# A nanobody against ribosomal protein bL9

The target is bacterial large ribosomal subunit protein bL9: MKVILIEDVKGLGKAGNRVDVKDGYAHNYLLPKKIAIHATAGNVKKLEQAKQKELFEAEKTKKEAETLKVRLEGLSVTIPMLTQEEDKEKLYGSVSVNDLVNSLKEEGIIIEKSAVILEQPLKALGIYEVIVRLHPEVQAKVKVWIVQK

The starting nanobody, numbered sequentially along its chain: QVKLEESGGGLVQAGGSLRLSCAASERTLSKKPMAWFRQAPGAEREFVAVINSDGDNTYYADSVKGRFTISRDNAKVTVYLQMNNLKREDTAVYFCAVGKFPVMLVNSGLFKYWGQGTQVTVSS

The predicted pose of the binder on its target:
Amino acid sequence: MKVILIEDVKGLGKAGNRVDVKDGYAHNYLLPKKIAIHATAGNVKKLEQAKQKELFEAEKTKKEAETLKVRLEGLSVTIPMLTQEEDKEKLYGSVSVNDLVNSLKEEGIIIEKSAVILEQPLKALGIYEVIVRLHPEVQAKVKVWIVQK
Amino acid sequence: QVKLEESGGGLVQAGGSLRLSCAASERTLSKKPMAWFRQAPGAEREFVAVINSDGDNTYYADSVKGRFTISRDNAKVTVYLQMNNLKREDTAVYFCAVGKFPVMLVNSGLFKYWGQGTQVTVSS
């Protein structure tokens, strides 16, 4: 018999899949446990409508993230830092994720620390592009100017 | 369905205090930034305060700095706004909102779920 899975079943399929199973397996396990529903014409149509709505909302969210990306990439963040006596290009300390978050806050931007992709702290004066993850498929390159105090 | 419910509004004398609460229906919202906005009659909805998911990074509109404090309790999935030294210009409907993204600009377009609002009226 044909059923629609409402949760992932190992060896059978993912949630939302239509699968053909032995009648006993459906009647004695999948349907009573509410792991699946009958693949009726009505249930199939509901599934397709839910999938289309989900795709539409996902695309809308991604486009909103792309708009936010454009706004962030139009910003420049300036961080004044003390430099070493012997090497005026090198910082006494470094610029961390926390420093970046605080500098963005002064621009009216609150950001989750986990959204900032900085593999190592910045240790020298210069212009950097810091990656900010807005969405699984959308990242922004925020221009950061580390300048001498 | 995601639902935000504000409470704690009311009538208060100038110089007084109120504490607003906003409870969220979905536990996953404890992992999102949250904010307060307000709208006075005939005005645009304006930003008041925002707090990150961890509760350790906050930002305030200049008009409320030093008087208002945003906080959150993630176990209760609730955000608060402590309003002290209230002024007549603080009279508005206050809305809580949940951020769409891990990055918030201080405009309403980046907020997804909104409450119905709670009225705050400050008398002379």

All structures and binding effects here are computed, not measured.

## CDR2 and CDR3 around the target's I110

Y59L strengthens the modelled interaction and becomes the running best. In CDR2, leucine lies against the target's G108 and I110 just as tyrosine did, while the binder's N57 loses its hydrogen bond to the target's K105. A smaller aliphatic side chain may suit this nonpolar patch, but the contacts do not explain the gain.

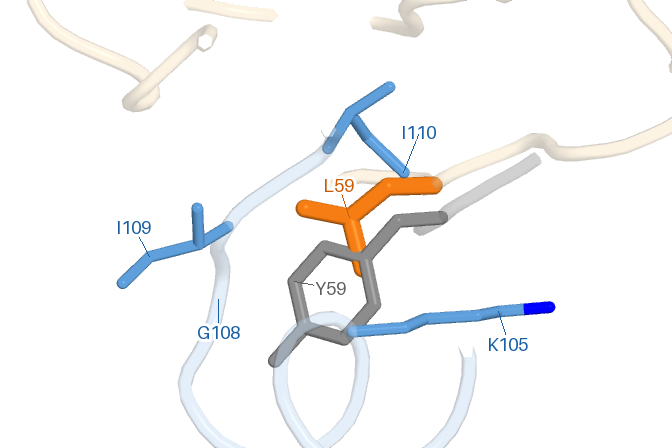
Y59L beside the target's K105, G108, I109 and I110, with the old side chain gray, the new one orange and the target blue. These views use one predicted model apiece and draw its polar contacts as dashes; some don't hold up in repeat predictions, and the text doesn't count them.

With V103A, the modelled interaction gets much weaker, and no reliable pose emerges. This CDR3 valine nestles among the target's L68, L72, I111 and L134. Alanine is probably too small to fill that hydrophobic pocket, and valine stays.

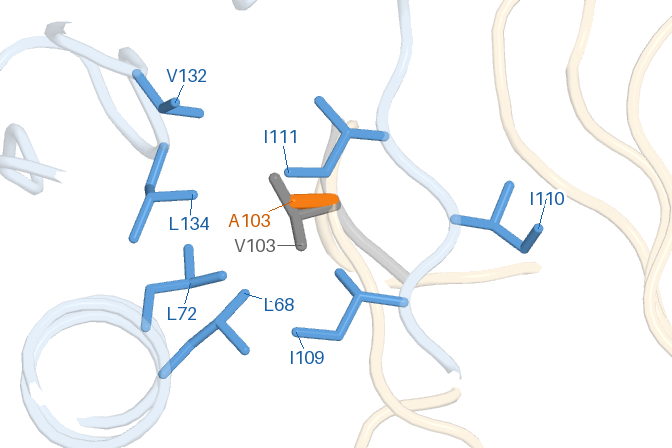
V103A among the target's L68, L72, I111 and L134.

N52Q weakens the predicted interaction and is dropped. The CDR2 asparagine only grazes the target's I110 and E112, whereas glutamine presses against I110, I111 and E112 and hydrogen-bonds to the I111 backbone. The salt bridge to the target's K113 also passes from the binder's D56 to D54. The added contact may come at the cost of crowding.

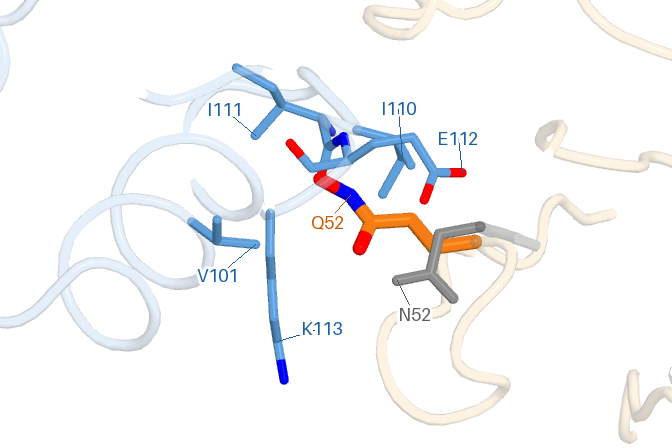
N52Q beside the target's I110, I111, E112 and K113.

L59V+F101G makes the modelled interaction far weaker, leaving no dependable pose. The binder's L59 covers the target's G108 and I110, and F101 in CDR3 lies along the target's helix at T61, E64, A65 and L68. Losing that ring looks costly, but both edits remove nonpolar surface, so neither can be singled out.

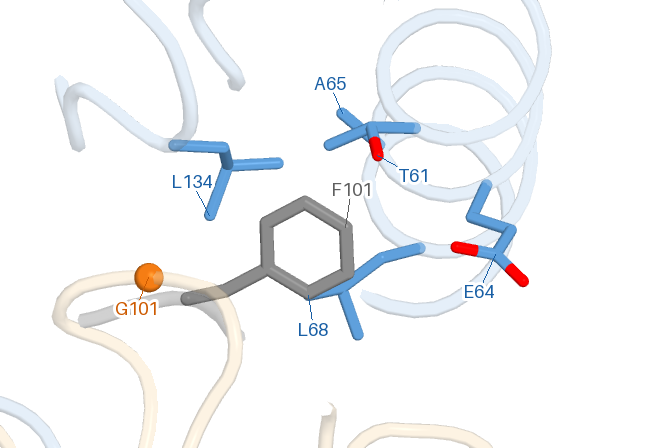
F101G, overlaid on the earlier pose, with the target's T61, E64, A65 and L68.

The modelled interaction also weakens with N57R. Asparagine here in CDR2 brushes the target's V101, K105, I110 and I111. Arginine rests on the target's V101 and hydrogen-bonds to its N102, but the binder's V50 loses contact with I110. That loss, or a positive charge near the target's K105, may outweigh the new bond.

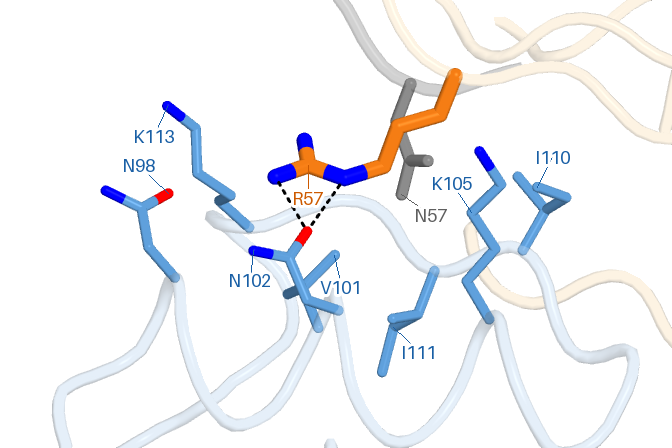
N57R near the target's V101, N102, K105 and I110.

## The charged rim

D56L+L105E leaves the modelled interaction about level, so the running best stands. In CDR2, position 56 gives up its salt bridge to the target's K113 and finds no lasting partner. In CDR3, E105 keeps leucine's packing on the target's L68 and R71, loses I109 and forms a salt bridge with R71. The effects may cancel, or both may be small.

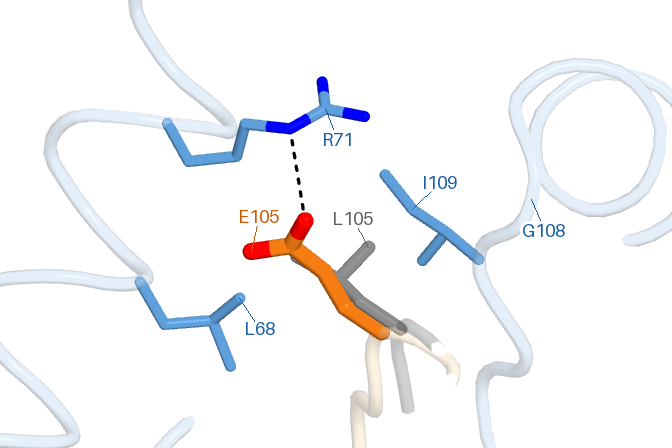
L105E with the target's L68, R71 and I109.

N52H sharply weakens the predicted interaction, and the complex can no longer be placed with confidence. The binder's asparagine makes only glancing contact with the target's I110 and E112, yet both glutamine and histidine do worse. I infer that there is little room for a larger side chain.

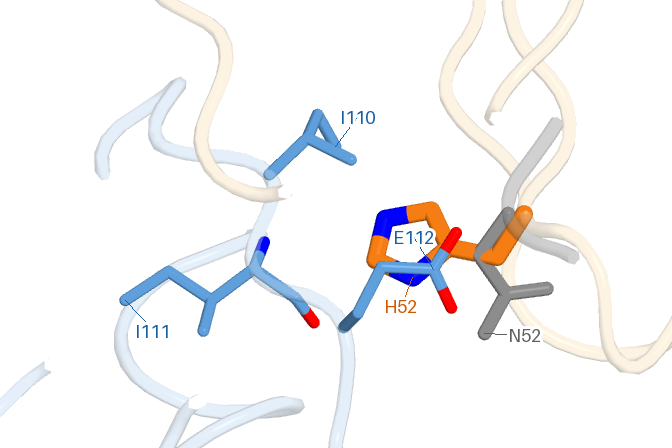
N52H beside the target's I110, I111 and E112.

S53G gives a weaker modelled interaction and is set aside. The CDR2 serine hydrogen-bonds to the target's E112 through both backbone and hydroxyl, and glycine keeps only the backbone bond. The binder's D54 also ends up near E112, like charge against like. In this background, the hydroxyl may help hold the loop in a favorable position.

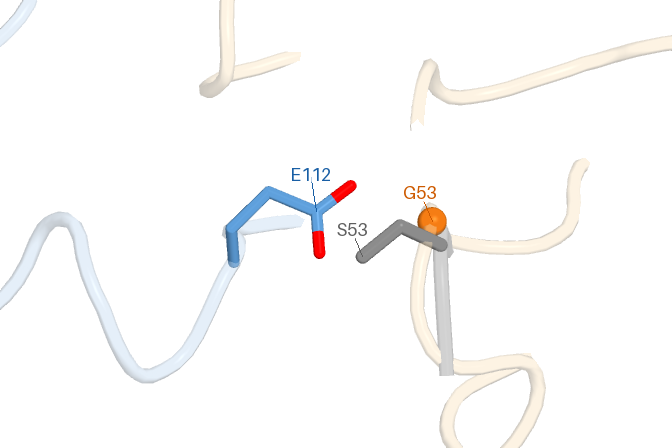
S53G and the target's E112.

D54W+K100H yields a much weaker modelled interaction, with no trustworthy pose. The binder's D54 only skims the target's E112 and K113, while K100 in CDR3 forms a salt bridge with the target's E64. Histidine, shorter and mostly neutral, would replace lysine poorly, and tryptophan might crowd CDR2. Either could be responsible.

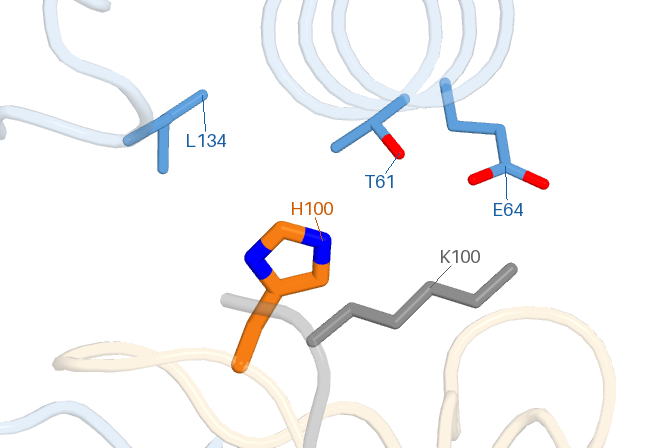
K100H, overlaid on the earlier pose, with the target's T61, E64 and L134.

## CDR3 along the target's helix and loop

F101V+P102V weakens the modelled interaction drastically and leaves the pose uncertain. The binder's F101 covers the target's helix from T61 to L68. Its neighbor P102 makes a backbone-to-backbone hydrogen bond with the target's E112 and sits against E112, A115 and L134. Valines offer neither the broad ring nor proline's rigidity, though the two costs cannot be separated.

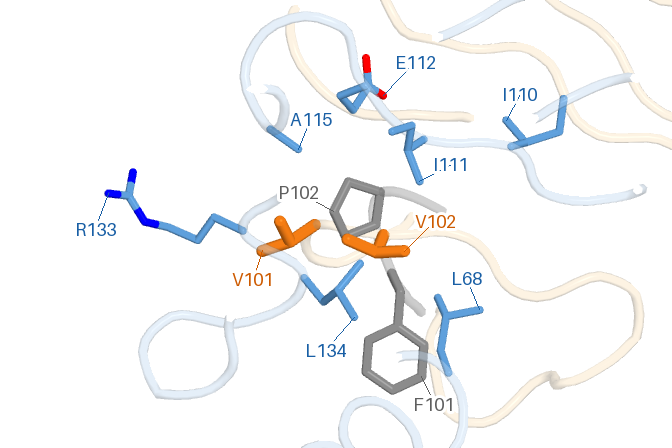
F101V+P102V near the target's L68, E112, A115 and L134.

With M104F, the modelled interaction gets stronger, and this mutant takes over as the running best. Both residues make the same main-chain hydrogen bond to the target's I110, so the contact changes lie elsewhere. The binder's D54 gains a salt bridge to K113, its K100 meets T61 and its L110 meets E64. Meanwhile, its T58 loses a backbone bond to the target's K105, and its V103 leaves L68. The ring may act indirectly, by adjusting how CDR3 sits.

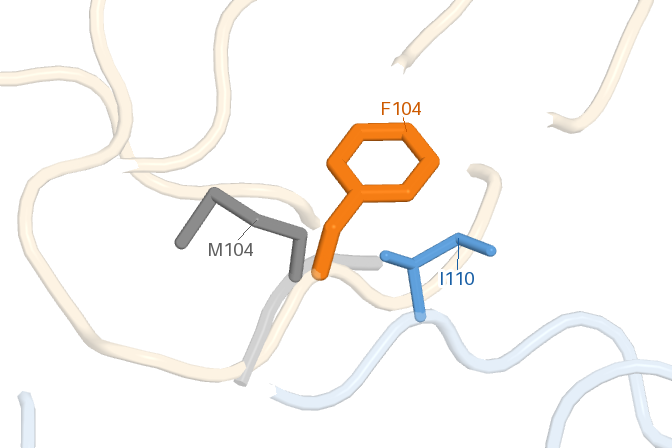
M104F beside the target's I110.

F101Y greatly weakens the predicted interaction, so phenylalanine stays. Tyrosine still lies on the target's T61, E64 and A65, and adds hydrogen bonds to E64 and the T61 backbone, but it loses L68. Satisfying the hydroxyl probably draws the ring off its hydrophobic seat, a trade the new bonds do not repay.

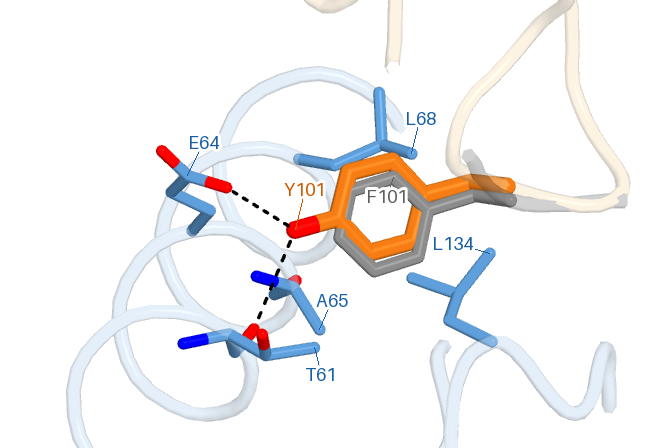
F101Y against the target's T61, E64, A65 and L68.

## CDR1, CDR2 and CDR3 near the target's E112 and E64

P33L+L110F makes the modelled interaction stronger and is carried forward as the running best. In CDR1, proline scarcely reaches the target's E112, whereas leucine packs against it and makes a backbone hydrogen bond, plausibly through the amide hydrogen that proline lacks. In CDR3, F110 keeps leucine's contacts with the target's E64 and L68 and extends to T67. Either edit, or both, could supply the gain.

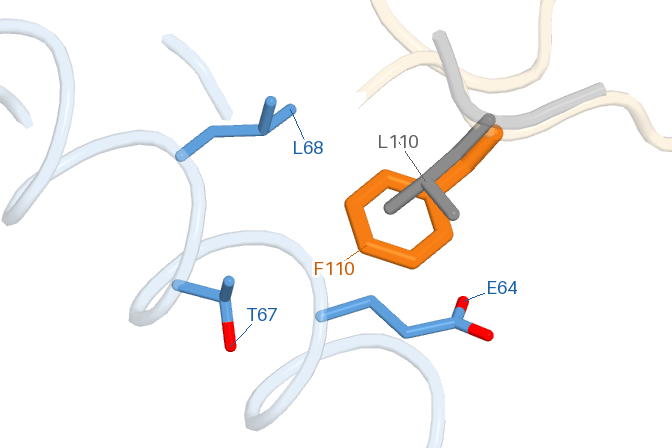
L110F with the target's E64, T67 and L68.

After L33K, the modelled interaction is far weaker and no convincing pose remains. Lysine might seem a natural partner for the target's E112, but the binder's leucine meets that residue through packing and a backbone bond. A charged side chain may be hard to bury here, and leucine is retained.

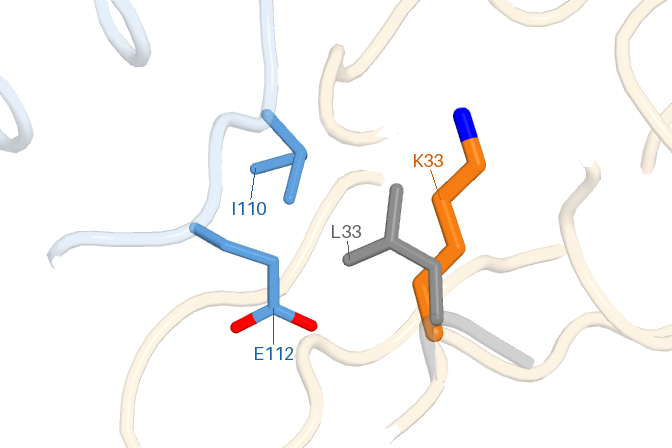
L33K, overlaid on the earlier pose, with the target's I110 and E112.

S53G, now on the newer running best, leaves the modelled interaction essentially unchanged and is not adopted. Glycine again keeps only the backbone bond to the target's E112, and the binder's D54 loses its salt bridge to K113. The hydroxyl's value seems to depend on background, perhaps because the binder's L33 now also holds E112.

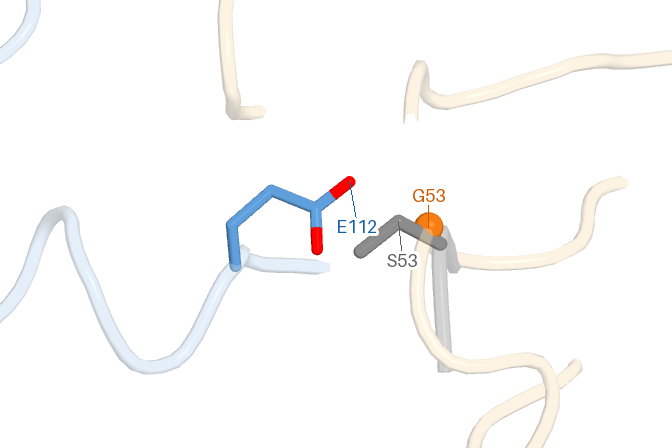
S53G next to the target's E112.

F104L+N107S weakens the modelled interaction. In CDR3, L104 preserves the main-chain bond to the target's I110, while position 107 loses its faint contact with R71. The binder's L33 gains packing on I110, and its T58 and L59 engage the target's K105. Against that go the binder-to-target contacts from L33's backbone to E112, D54 to K113 and K100 to T61. The last two arrived with M104F, which hints at the lost ring, although N107S may contribute.

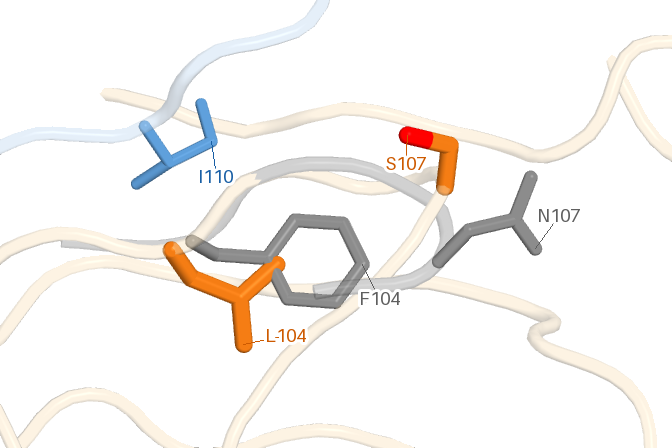
F104L+N107S with the target's I110.

## The whole interface

The best design overall carries P33L+Y59L+M104F+L110F. Its modelled interaction is much stronger than the starting nanobody's, and its interface is confidently predicted.

Its sequence is: QVKLEESGGGLVQAGGSLRLSCAASERTLSKKLMAWFRQAPGAEREFVAVINSDGDNTLYADSVKGRFTISRDNAKVTVYLQMNNLKREDTAVYFCAVGKFPVFLVNSGFFKYWGQGTQVTVSS

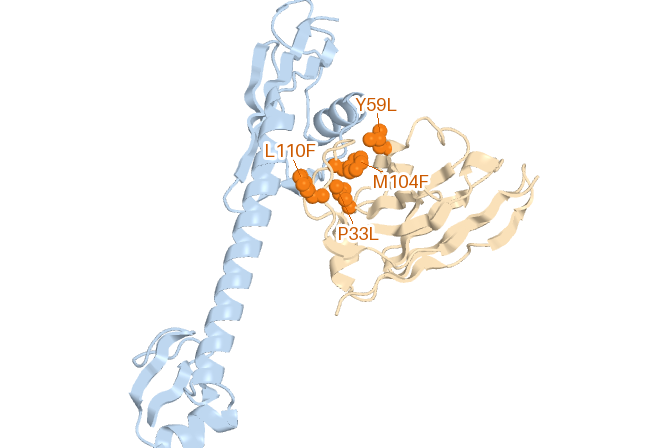
The final complex, with the target pale blue, the binder pale orange and the side chains that differ from the start as orange spheres.

The predictions favor a binder with a hydrophobic CDR3: F101 on the target's helix at T61 to L68, V103 in the pocket lined by L72, I111 and L134, and P102 and F104 pairing their backbones with the target's E112 and I110. Phenylalanine is preferred to methionine at binder position 104, and leucine to tyrosine at 59. The binder's L33 and F110 are favored as a pair.

Around this core, the binder's K100 complements the target's E64, its D54 and D56 complement K113, and its S53 bonds to E112, though that hydroxyl appears dispensable in the final background. The predictions argue against shrinking the binder's V103, adding a hydroxyl to F101, enlarging N52, or placing lysine at 33 or arginine at 57. On this surface, they give little reward for new hydrogen bonds that come at the expense of nonpolar packing.